Redesigning a two-helix minibinder against a TolC family protein

The site studied here is a long, shallow surface made almost entirely of helices. Leucines and phenylalanines run along it as greasy patches, but lysines, glutamines and acids sit between them. A binder must therefore cover the grease with well-shaped nonpolar side chains while giving the polar and charged neighbors something acceptable to face. Too much polarity wastes the patches, and a poorly fitted greasy side chain can be just as unhelpful.

The target is a TolC family protein from bacteria, possibly one domain of it. Every structure and every verdict on binding below was computed, and none was measured in an experiment.

Target sequence: LGYERSKLNKINAEITKQQTDINLQQNIYQSYTNAKAALLRFNASNKSVEASQKAYDFAAKRYEAGLSNTLDLITNQNNLLRTKLDRLNNQFDYIFRIKLLEFYKGQGIKL

The starting binder is an 80-residue minibinder whose two helices lie along the target, joined by a short loop.

Starting binder sequence: MSSSSSSSSRRARRRRIRRAFSRVRRRLRSQASKVIEAFEQAARYSGNHGYAREFAKEIRKLLAALLEEMDELEAEFLAP

In silico complex, binder last:
């Protein structure tokens, strides 16, 4: 009687371990997908910063030459701020998702 | 009149910049916390609590460094 309960406890422990391993693998696959998406967002935000930087630089030259007004300069400066902050958000998101992926890989589970 | 309007406009701009950076800092801290929580959740399954603590230390160091970079960028936008 005690022997049979001990066997059942061992079988239940093995099932629990298998479920935990499956859950961890699912987290790793999701982490990989999330990191790829984050990298794509960061790359897109780099392009946005490049475009807004060029627009600001041009607006600054027009302003210095007396060909535009302060509103045009400030509008471009605000847009440059917005794109740089968006890039920071995307960069941080990517960095943290890479660290999470590194953590999961170090648990001995392969992607 | 000119001086008053210009001063009010500059104060409003500076507040807008500070609030924008504050929102990014809040999000950064939230993301770091979520990653650390994920480490702890995995450690409860695997038993690798020391490993999770070491990675959490790395995240906290990274967070501090990124916040310093943000302080520098914010100062650039707040400069006269």
């Amino acid at each position: 009687l005690g022997y049979e309960r001990s066997k059942l406890n061992k079988i239940n422990a093995e099932i629990t371990k298998q479920q935990t391993d499956i859950n961890l693998q699912q987290n790793i696959y999701q982490s990989y997908t999330n990191a790829k998406a984050a990298l794509l967002r960061f790359n897109a935000s780099n392009k946005s910063v490049e475009a807004s930087q060029k627009a600001y630089d041009f607006a600054a030259k027009r302003y210095e030459a007396g060909l535009s007004n302060t509103l045009d300069l400030i509008t471009n400066q605000n847009n440059l701020l917005r794109t740089k902050l968006d890039r920071l958000n995307n960069q941080f998101d990517y960095i943290f998702r890479i660290k999470l992926l590194e953590f999961y890989k170090g648990q001995g589970i392969k992607l | 009149m000119s001086s008053s309007s210009s001063s009010s406009s500059r104060r409003a701009r500076r507040r807008r910049i500070r609030r924008a950076f504050s929102r990014v800092r809040r999000r950064l801290r939230s993301q770091a916390s979520k990653v650390i929580e994920a480490f702890e959740q995995a450690a409860r399954y695997s038993g690798n609590h020391g490993y999770a603590r070491e990675f959490a230390k790395e995240i906290r160091k990274l967070l501090a460094a990124l916040l310093e970079e943000m302080d520098e960028l914010e100062a650039e936008f707040l400069a006269p």

In the starting model, binder helix 1 ran from Arg13, near target Gln77, to Phe39, near target Phe103. Helix 2 came back the other way, from Tyr51 at target Phe103 to Phe77 at target Leu81 and Lys84. Each candidate below was one or more swaps made on the incumbent, the best design so far.

The first candidate combined Leu28 to Tyr and Ala32 to Val, both on binder helix 1. Leu28 had covered target Phe92 and Phe96, and Ala32 had touched Phe96. Now, when it came to this pair, predicted binding to the target got worse, and the starting design stayed the incumbent. Tyr28 turned to target Asn89, bonding to its backbone, while Val32 kept Phe96. The likely cost was greasy cover over the two phenylalanines, though the pair cannot be split.

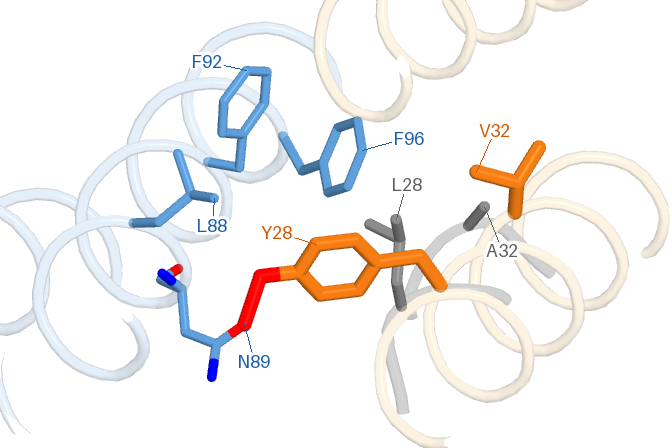
Close-up of binder Leu28 to Tyr and Ala32 to Val, with the old side chains gray, the new ones orange, and target Leu88, Asn89, Phe92 and Phe96 blue. Dashes in these pictures mark polar contacts in a single prediction; the discussion ignores those that don't recur across predictions.

The next candidate made one swap, Pro80 to Met, at the binder's last residue, where the proline had no steady contact with the target. The way the model saw it, this was a gain for binding, and Met80 was carried forward. The new side chain rested on target Tyr56 and Gln77. A long, flexible, nonpolar side chain probably gained contact where there had been none.

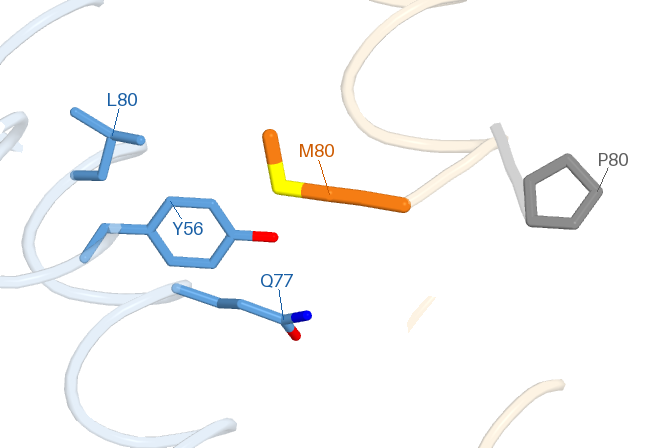
Close-up of binder Pro80 to Met, the old binder laid onto the new pose, with target Tyr56, Gln77 and Leu80.

Then came Phe21 to Val on helix 1 and Phe55 to Leu on helix 2. Phe21 had lain against target Leu81 and Leu85, and Phe55 against Glu102 and Phe103. Phe21 to Val with Phe55 to Leu, against the target: no predicted effect, so the incumbent stood. Val21 kept Leu85 and Leu55 kept Phe103, while binder Ile17 picked up Leu81. Enough nonpolar contact seems to have survived.

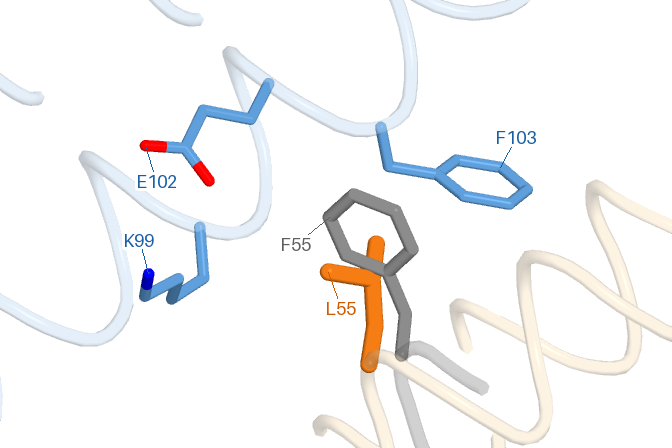
Close-up of binder Phe55 to Leu, with target Lys99, Glu102 and Phe103.

Gln31 to Lys came next, alone, in the middle of helix 1. Gln31 had hydrogen-bonded to target Asp93 and rested on Phe96. Predicted effect on target engagement: comparable to the incumbent, which was kept. Lys31 formed a salt bridge with Asp93 and still covered Phe96. One polar link to the acid apparently replaced another.

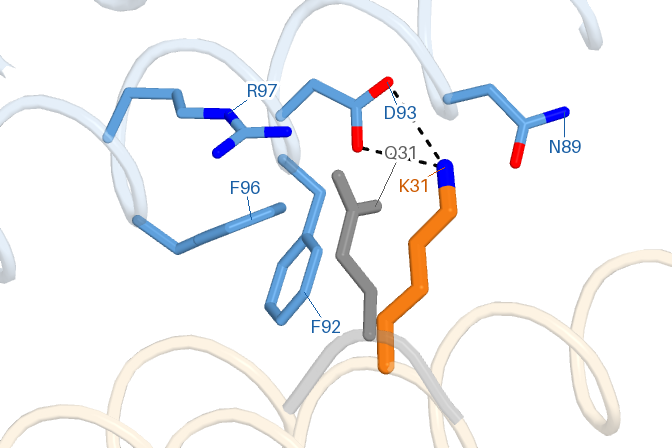
Close-up of binder Gln31 to Lys, with target Asn89, Phe92, Asp93, Phe96 and Arg97.

A four-swap candidate followed: Phe21 to Val, Gln31 to Asn, Ala32 to Leu and Phe77 to Val. Phe21 and Gln31 had the contacts already described, Ala32 touched target Phe96, and Phe77, near the end of helix 2, covered Leu80, Leu81 and Lys84. The flag on this set was a large predicted loss of affinity, and it was dropped. Asn31 lost the bond to Asp93, Leu32 only grazed Phe96, and Val77 reached just Leu81. Smaller side chains probably left grease uncovered, but no single swap can be blamed.

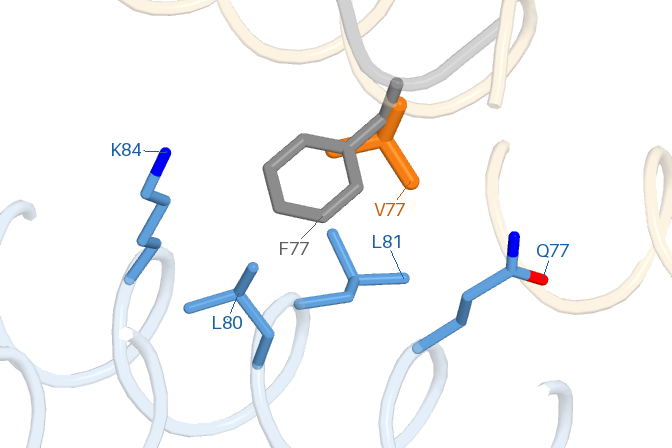
Close-up of binder Phe77 to Val, with target Gln77, Leu80, Leu81 and Lys84.

The following candidate changed Ala20 to Leu, Val24 to Leu, Phe55 to Val and Phe77 to Trp. Ala20 had brushed target Leu85, Val24 had covered Leu85 and Asn89, and the two phenylalanines sat as before. When it came to these four, predicted binding got far worse, and the incumbent remained. The model could not place this binder with any certainty, so there are no new contacts to read and no reason to assign.

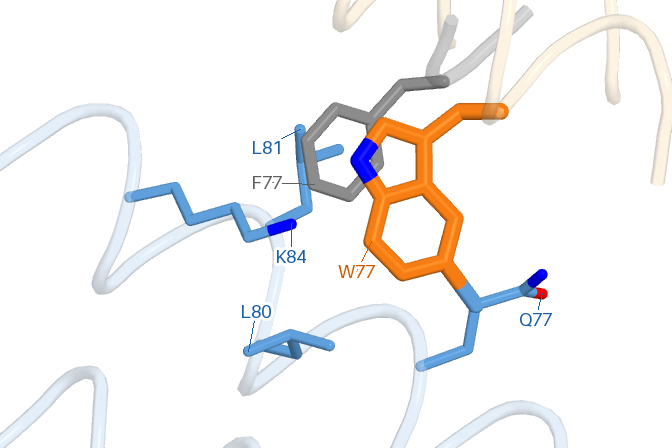
Close-up of binder Phe77 to Trp, with target Gln77, Leu80, Leu81 and Lys84.

Next were Arg16 to Val, Ala42 to Leu, Tyr45 to Glu and Tyr51 to Glu. Arg16 had grazed target Asn78, Ala42 had touched Phe103, and Tyr45 had bonded to Thr20. Tyr51, early in helix 2, had bonded to the backbone of Glu102 and Phe103 and covered Phe103, Gly106 and Gln107. The computed view was a heavy loss for binding, so nothing was kept. Leu42 held Phe103, but Glu45 touched nothing steadily and Glu51 had only fleeting contacts. Acids in place of two aromatic residues, one of them near target Glu102, are a plausible cause.

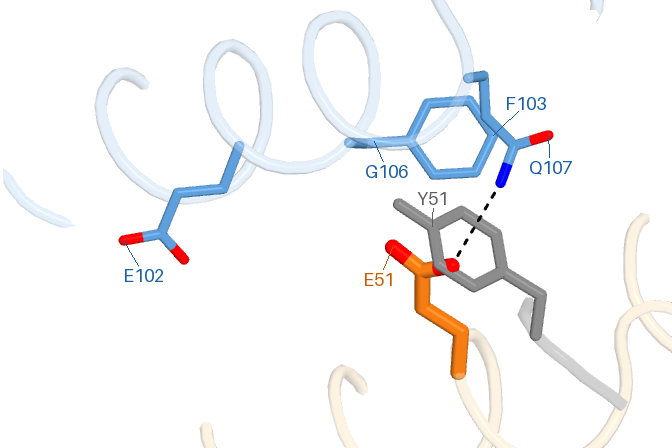
Close-up of binder Tyr51 to Glu, with target Glu102, Phe103, Gly106 and Gln107.

Two swaps near the start of the binder came next: Ser5 to Leu, in the leading loop, and Arg13 to Gln, early in helix 1. Ser5 had no steady contact, and Arg13 had bonded to target Gln77. Against the target, the pair was predicted to be favorable, and both swaps entered the incumbent. Leu5 settled on Thr70 and Leu73's neighbor Ile74, while Gln13 bonded to both Gln77 and Asn78. New greasy contact and a neutral amide facing other amides both fit the gain, in unknown shares.

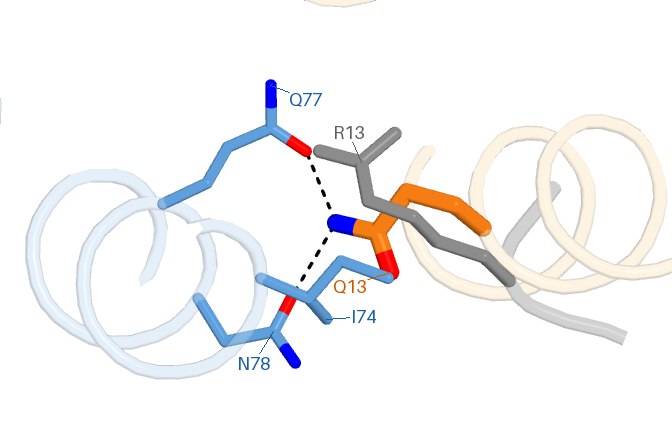
Close-up of binder Arg13 to Gln, with target Ile74, Gln77 and Asn78.

The next candidate turned Gln13 back to Arg and added Val24 to Ala, Ala32 to Tyr and Ala42 to Thr. Gln13 had held target Gln77 and Asn78, Val24 Leu85, Ala32 Phe96, and Ala42 Phe103. Predicted effect on target engagement: reduced relative to the incumbent, which stayed. Arg13 lost Asn78 and Ala24 only grazed the surface, while Tyr32 moved to Phe92 and Thr42 added Tyr104 and Gln107. The new contacts evidently did not make up for the losses, though which loss mattered is unclear.

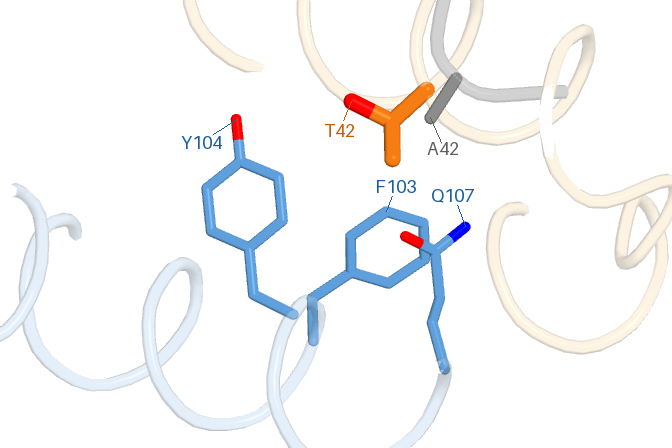
Close-up of binder Ala42 to Thr, with target Phe103, Tyr104 and Gln107.

Then four swaps arrived together: Ser3 to Val, Phe21 to Leu, Ala32 to Tyr and Tyr51 to Met. Ser3 had made a backbone hydrogen bond to target Tyr63, Phe21 covered Leu81 and Leu85, Ala32 touched Phe96, and Tyr51 covered Phe103, Gly106 and Gln107 and bonded to the backbone of Phe103 and Gln107. The flag was a possible affinity gain, by prediction, and all four were carried forward. Val3 lay on Glu64 and Leu73, Leu21 kept both leucines, Tyr32 merely grazed Phe92 and Asp93, and Met51 gave up the hydrogen bonds but added Lys110. Extra nonpolar contact at the leading loop may have helped, but the credit is shared.

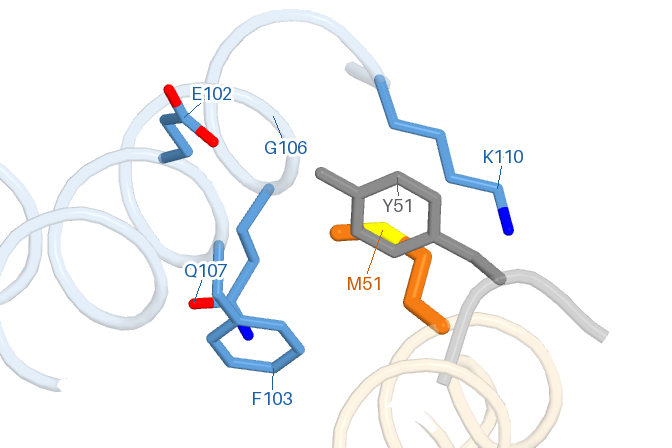
Close-up of binder Tyr51 to Met, with target Glu102, Phe103, Gly106, Gln107 and Lys110.

Arg16 to Ala was tried alone on helix 1, where Arg16 had only brushed target Ile74 and Asn78. With this swap, predicted binding stayed where it was, and so did the incumbent. Ala16 made no steady contact. The arginine had probably contributed little.

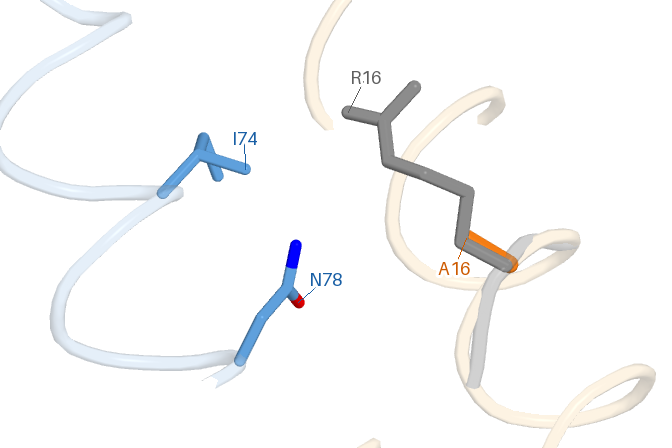
Close-up of binder Arg16 to Ala, with target Ile74 and Asn78.

The next set was Gln13 to Lys, Asn48 to Arg, Phe55 to Tyr and Leu73 to Val. Gln13 had rested on target Ile74 and bonded to Gln77 and Asn78, and loop residue Asn48 had grazed Gln107 and Lys110. Phe55 had covered Phe96, Lys99, Leu100 and Phe103, and Leu73 had covered Leu81, Lys84 and Leu85. The computed verdict was a loss for binding, and the set was discarded. Arg48 and Tyr55 gained hydrogen bonds, but Lys13 and Val73 kept only slight contact, and the whole pose shifted. The lost contacts may have outweighed the new bonds.

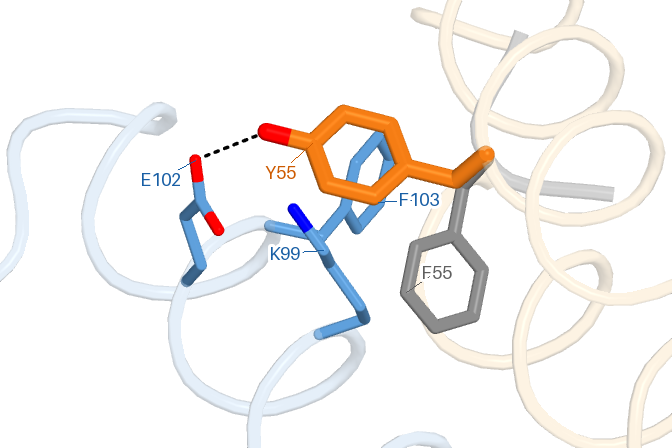
Close-up of binder Phe55 to Tyr, the old binder laid onto the new pose, with target Lys99, Glu102 and Phe103.

Glu58 to Tyr, on helix 2, replaced a salt bridge with target Lys99. Against the target, the model predicted no effect, and the incumbent stood. Tyr58 lay against Ile95 and Lys99. Aromatic contact probably compensated for the lost charge pair.

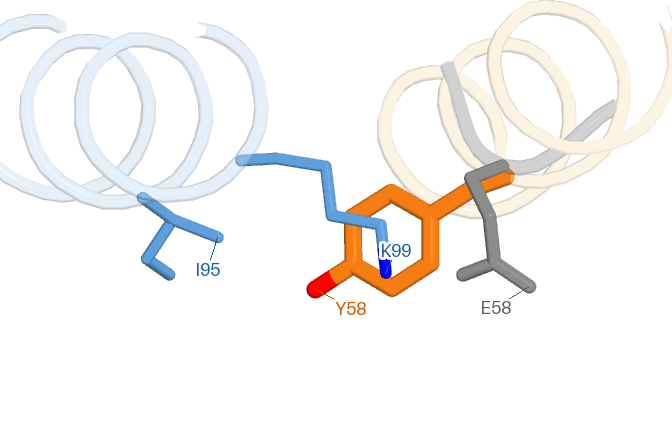
Close-up of binder Glu58 to Tyr, with target Ile95 and Lys99.

Four more swaps came together: Phe39 to Asn, Ala65 to Val, Phe77 to Trp and Met80 to Ile. Phe39 had covered target Leu100 and Phe103, Ala65 Phe92, Phe77 Gln77, Leu80, Leu81 and Lys84, and Met80 Tyr56 and Gln77. Predicted effect on target engagement: greatly reduced relative to the incumbent, which stayed. Asn39 lost Leu100, Trp77 lost Gln77, and Ile80 lost all steady contact, while Val65 held its place. Polar Asn on a greasy patch is one likely cost among several.

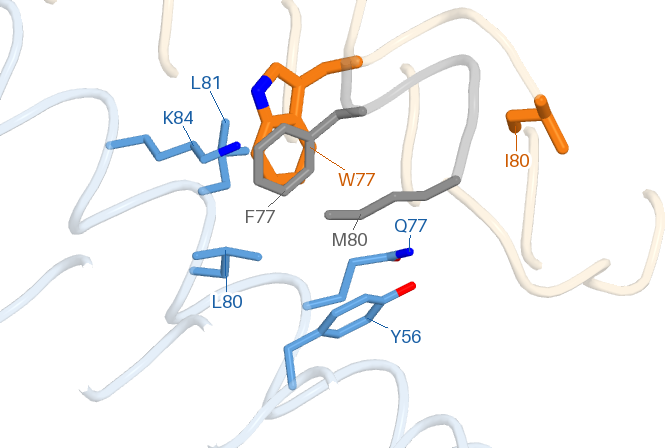
Close-up of binder Phe77 to Trp and Met80 to Ile, with target Tyr56, Gln77, Leu80, Leu81 and Lys84.

Ser9 to Ala, at the start of helix 1, changed a residue that only skimmed target Thr70. The flag read as a possible no-op for predicted affinity, and the incumbent was unchanged. Ala9 skimmed Thr70 in the same way, so there was little to gain or lose.

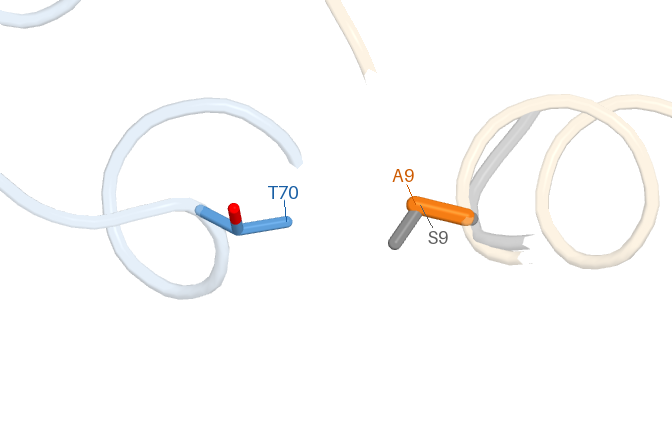
Close-up of binder Ser9 to Ala, with target Thr70.

Leu28 to Ile and Phe55 to Met were tried as a pair. In the incumbent, Leu28 now only brushed target Asn89, while Phe55 covered Phe96, Lys99, Leu100 and Phe103. Predicted binding stayed where it was, and neither swap was adopted. Ile28 brushed Asn89 too, and Met55 lost only Phe96. One nonpolar side chain seems to have stood in for another.

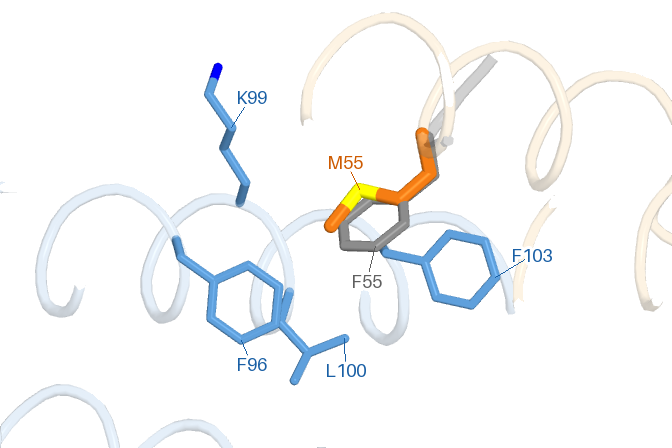
Close-up of binder Phe55 to Met, with target Phe96, Lys99, Leu100 and Phe103.

Leu73 to Asp, alone on helix 2, replaced a leucine that covered target Leu81, Lys84 and Leu85. The model counted it a severe loss for binding, and the incumbent stayed. Asp73 merely grazed Leu88, and several contacts of binder Leu5 and Gln13 also disappeared. A charged side chain facing leucines is the likely cause.

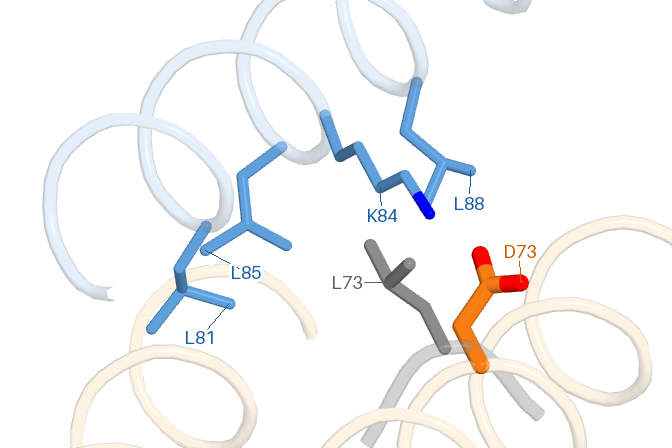
Close-up of binder Leu73 to Asp, with target Leu81, Lys84, Leu85 and Leu88.

Asn48 to Ile changed the loop between the helices, where Asn48 had grazed target Gln107 and Lys110. Against the target, no effect was predicted, and Asn48 was retained. Ile48 grazed Phe103 and Gln107 instead. Slight contact before and after fits the flat result.

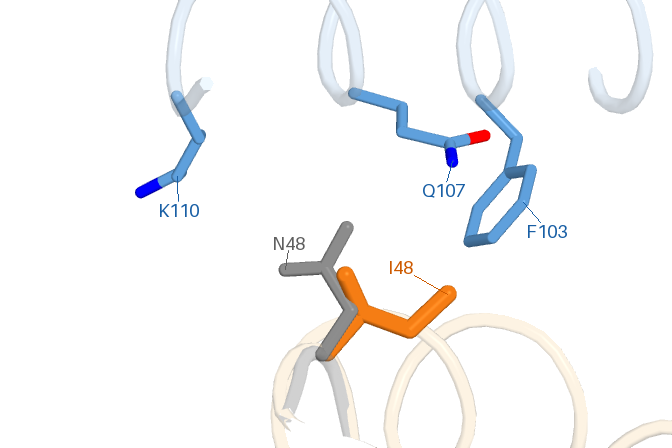
Close-up of binder Asn48 to Ile, with target Phe103, Gln107 and Lys110.

The best design overall was therefore the one carrying Ser3 to Val, Ser5 to Leu, Arg13 to Gln, Phe21 to Leu, Ala32 to Tyr, Tyr51 to Met and Pro80 to Met. It was predicted to bind far better than the starting binder, with a confidently modelled interface.

Final binder sequence: MSVSLSSSSRRAQRRRIRRALSRVRRRLRSQYSKVIEAFEQAARYSGNHGMAREFAKEIRKLLAALLEEMDELEAEFLAM

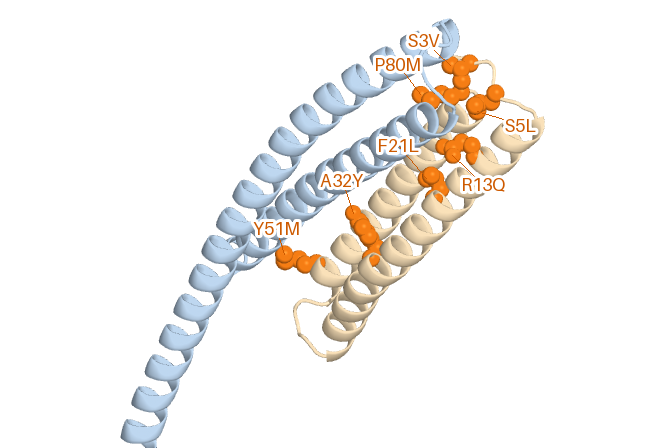
The whole final complex, target pale blue and binder pale orange, with the side chains that differ from the start as orange spheres.

For this target, the predictions favor a continuous nonpolar face on the binder. The clearest position is 73, where Leu covers target Leu81, Lys84 and Leu85: Asp alone was predicted to be very costly, and Val appeared only in a losing set. Position 77 seems to want Phe, since every set that replaced it with Val or Trp fell far behind, though it was never tested alone. Position 80 favors Met, which reaches target Tyr56 and Gln77.

Near target Phe103, position 55 tolerated Leu or Met in pairs, so it seems to need a sizable nonpolar side chain rather than Phe specifically. Position 51 suits Met or Tyr better than Glu, as far as mixed sets can show. At the other end, nonpolar residues at 3 and 5 and Gln at 13 came with gains, while Arg or Lys at 13 came with losses, always alongside other swaps.

Polar partners are more interchangeable. Gln or Lys at 31 can serve target Asp93, and Glu or Tyr at 58 can serve target Lys99. Positions 9, 16 and 48 carry little, at least for the single swaps tried. What the predictions advise against most clearly is a charge buried against the leucines. More tentatively, they also warn against trimming or reshaping the large side chains that cover the greasy patches.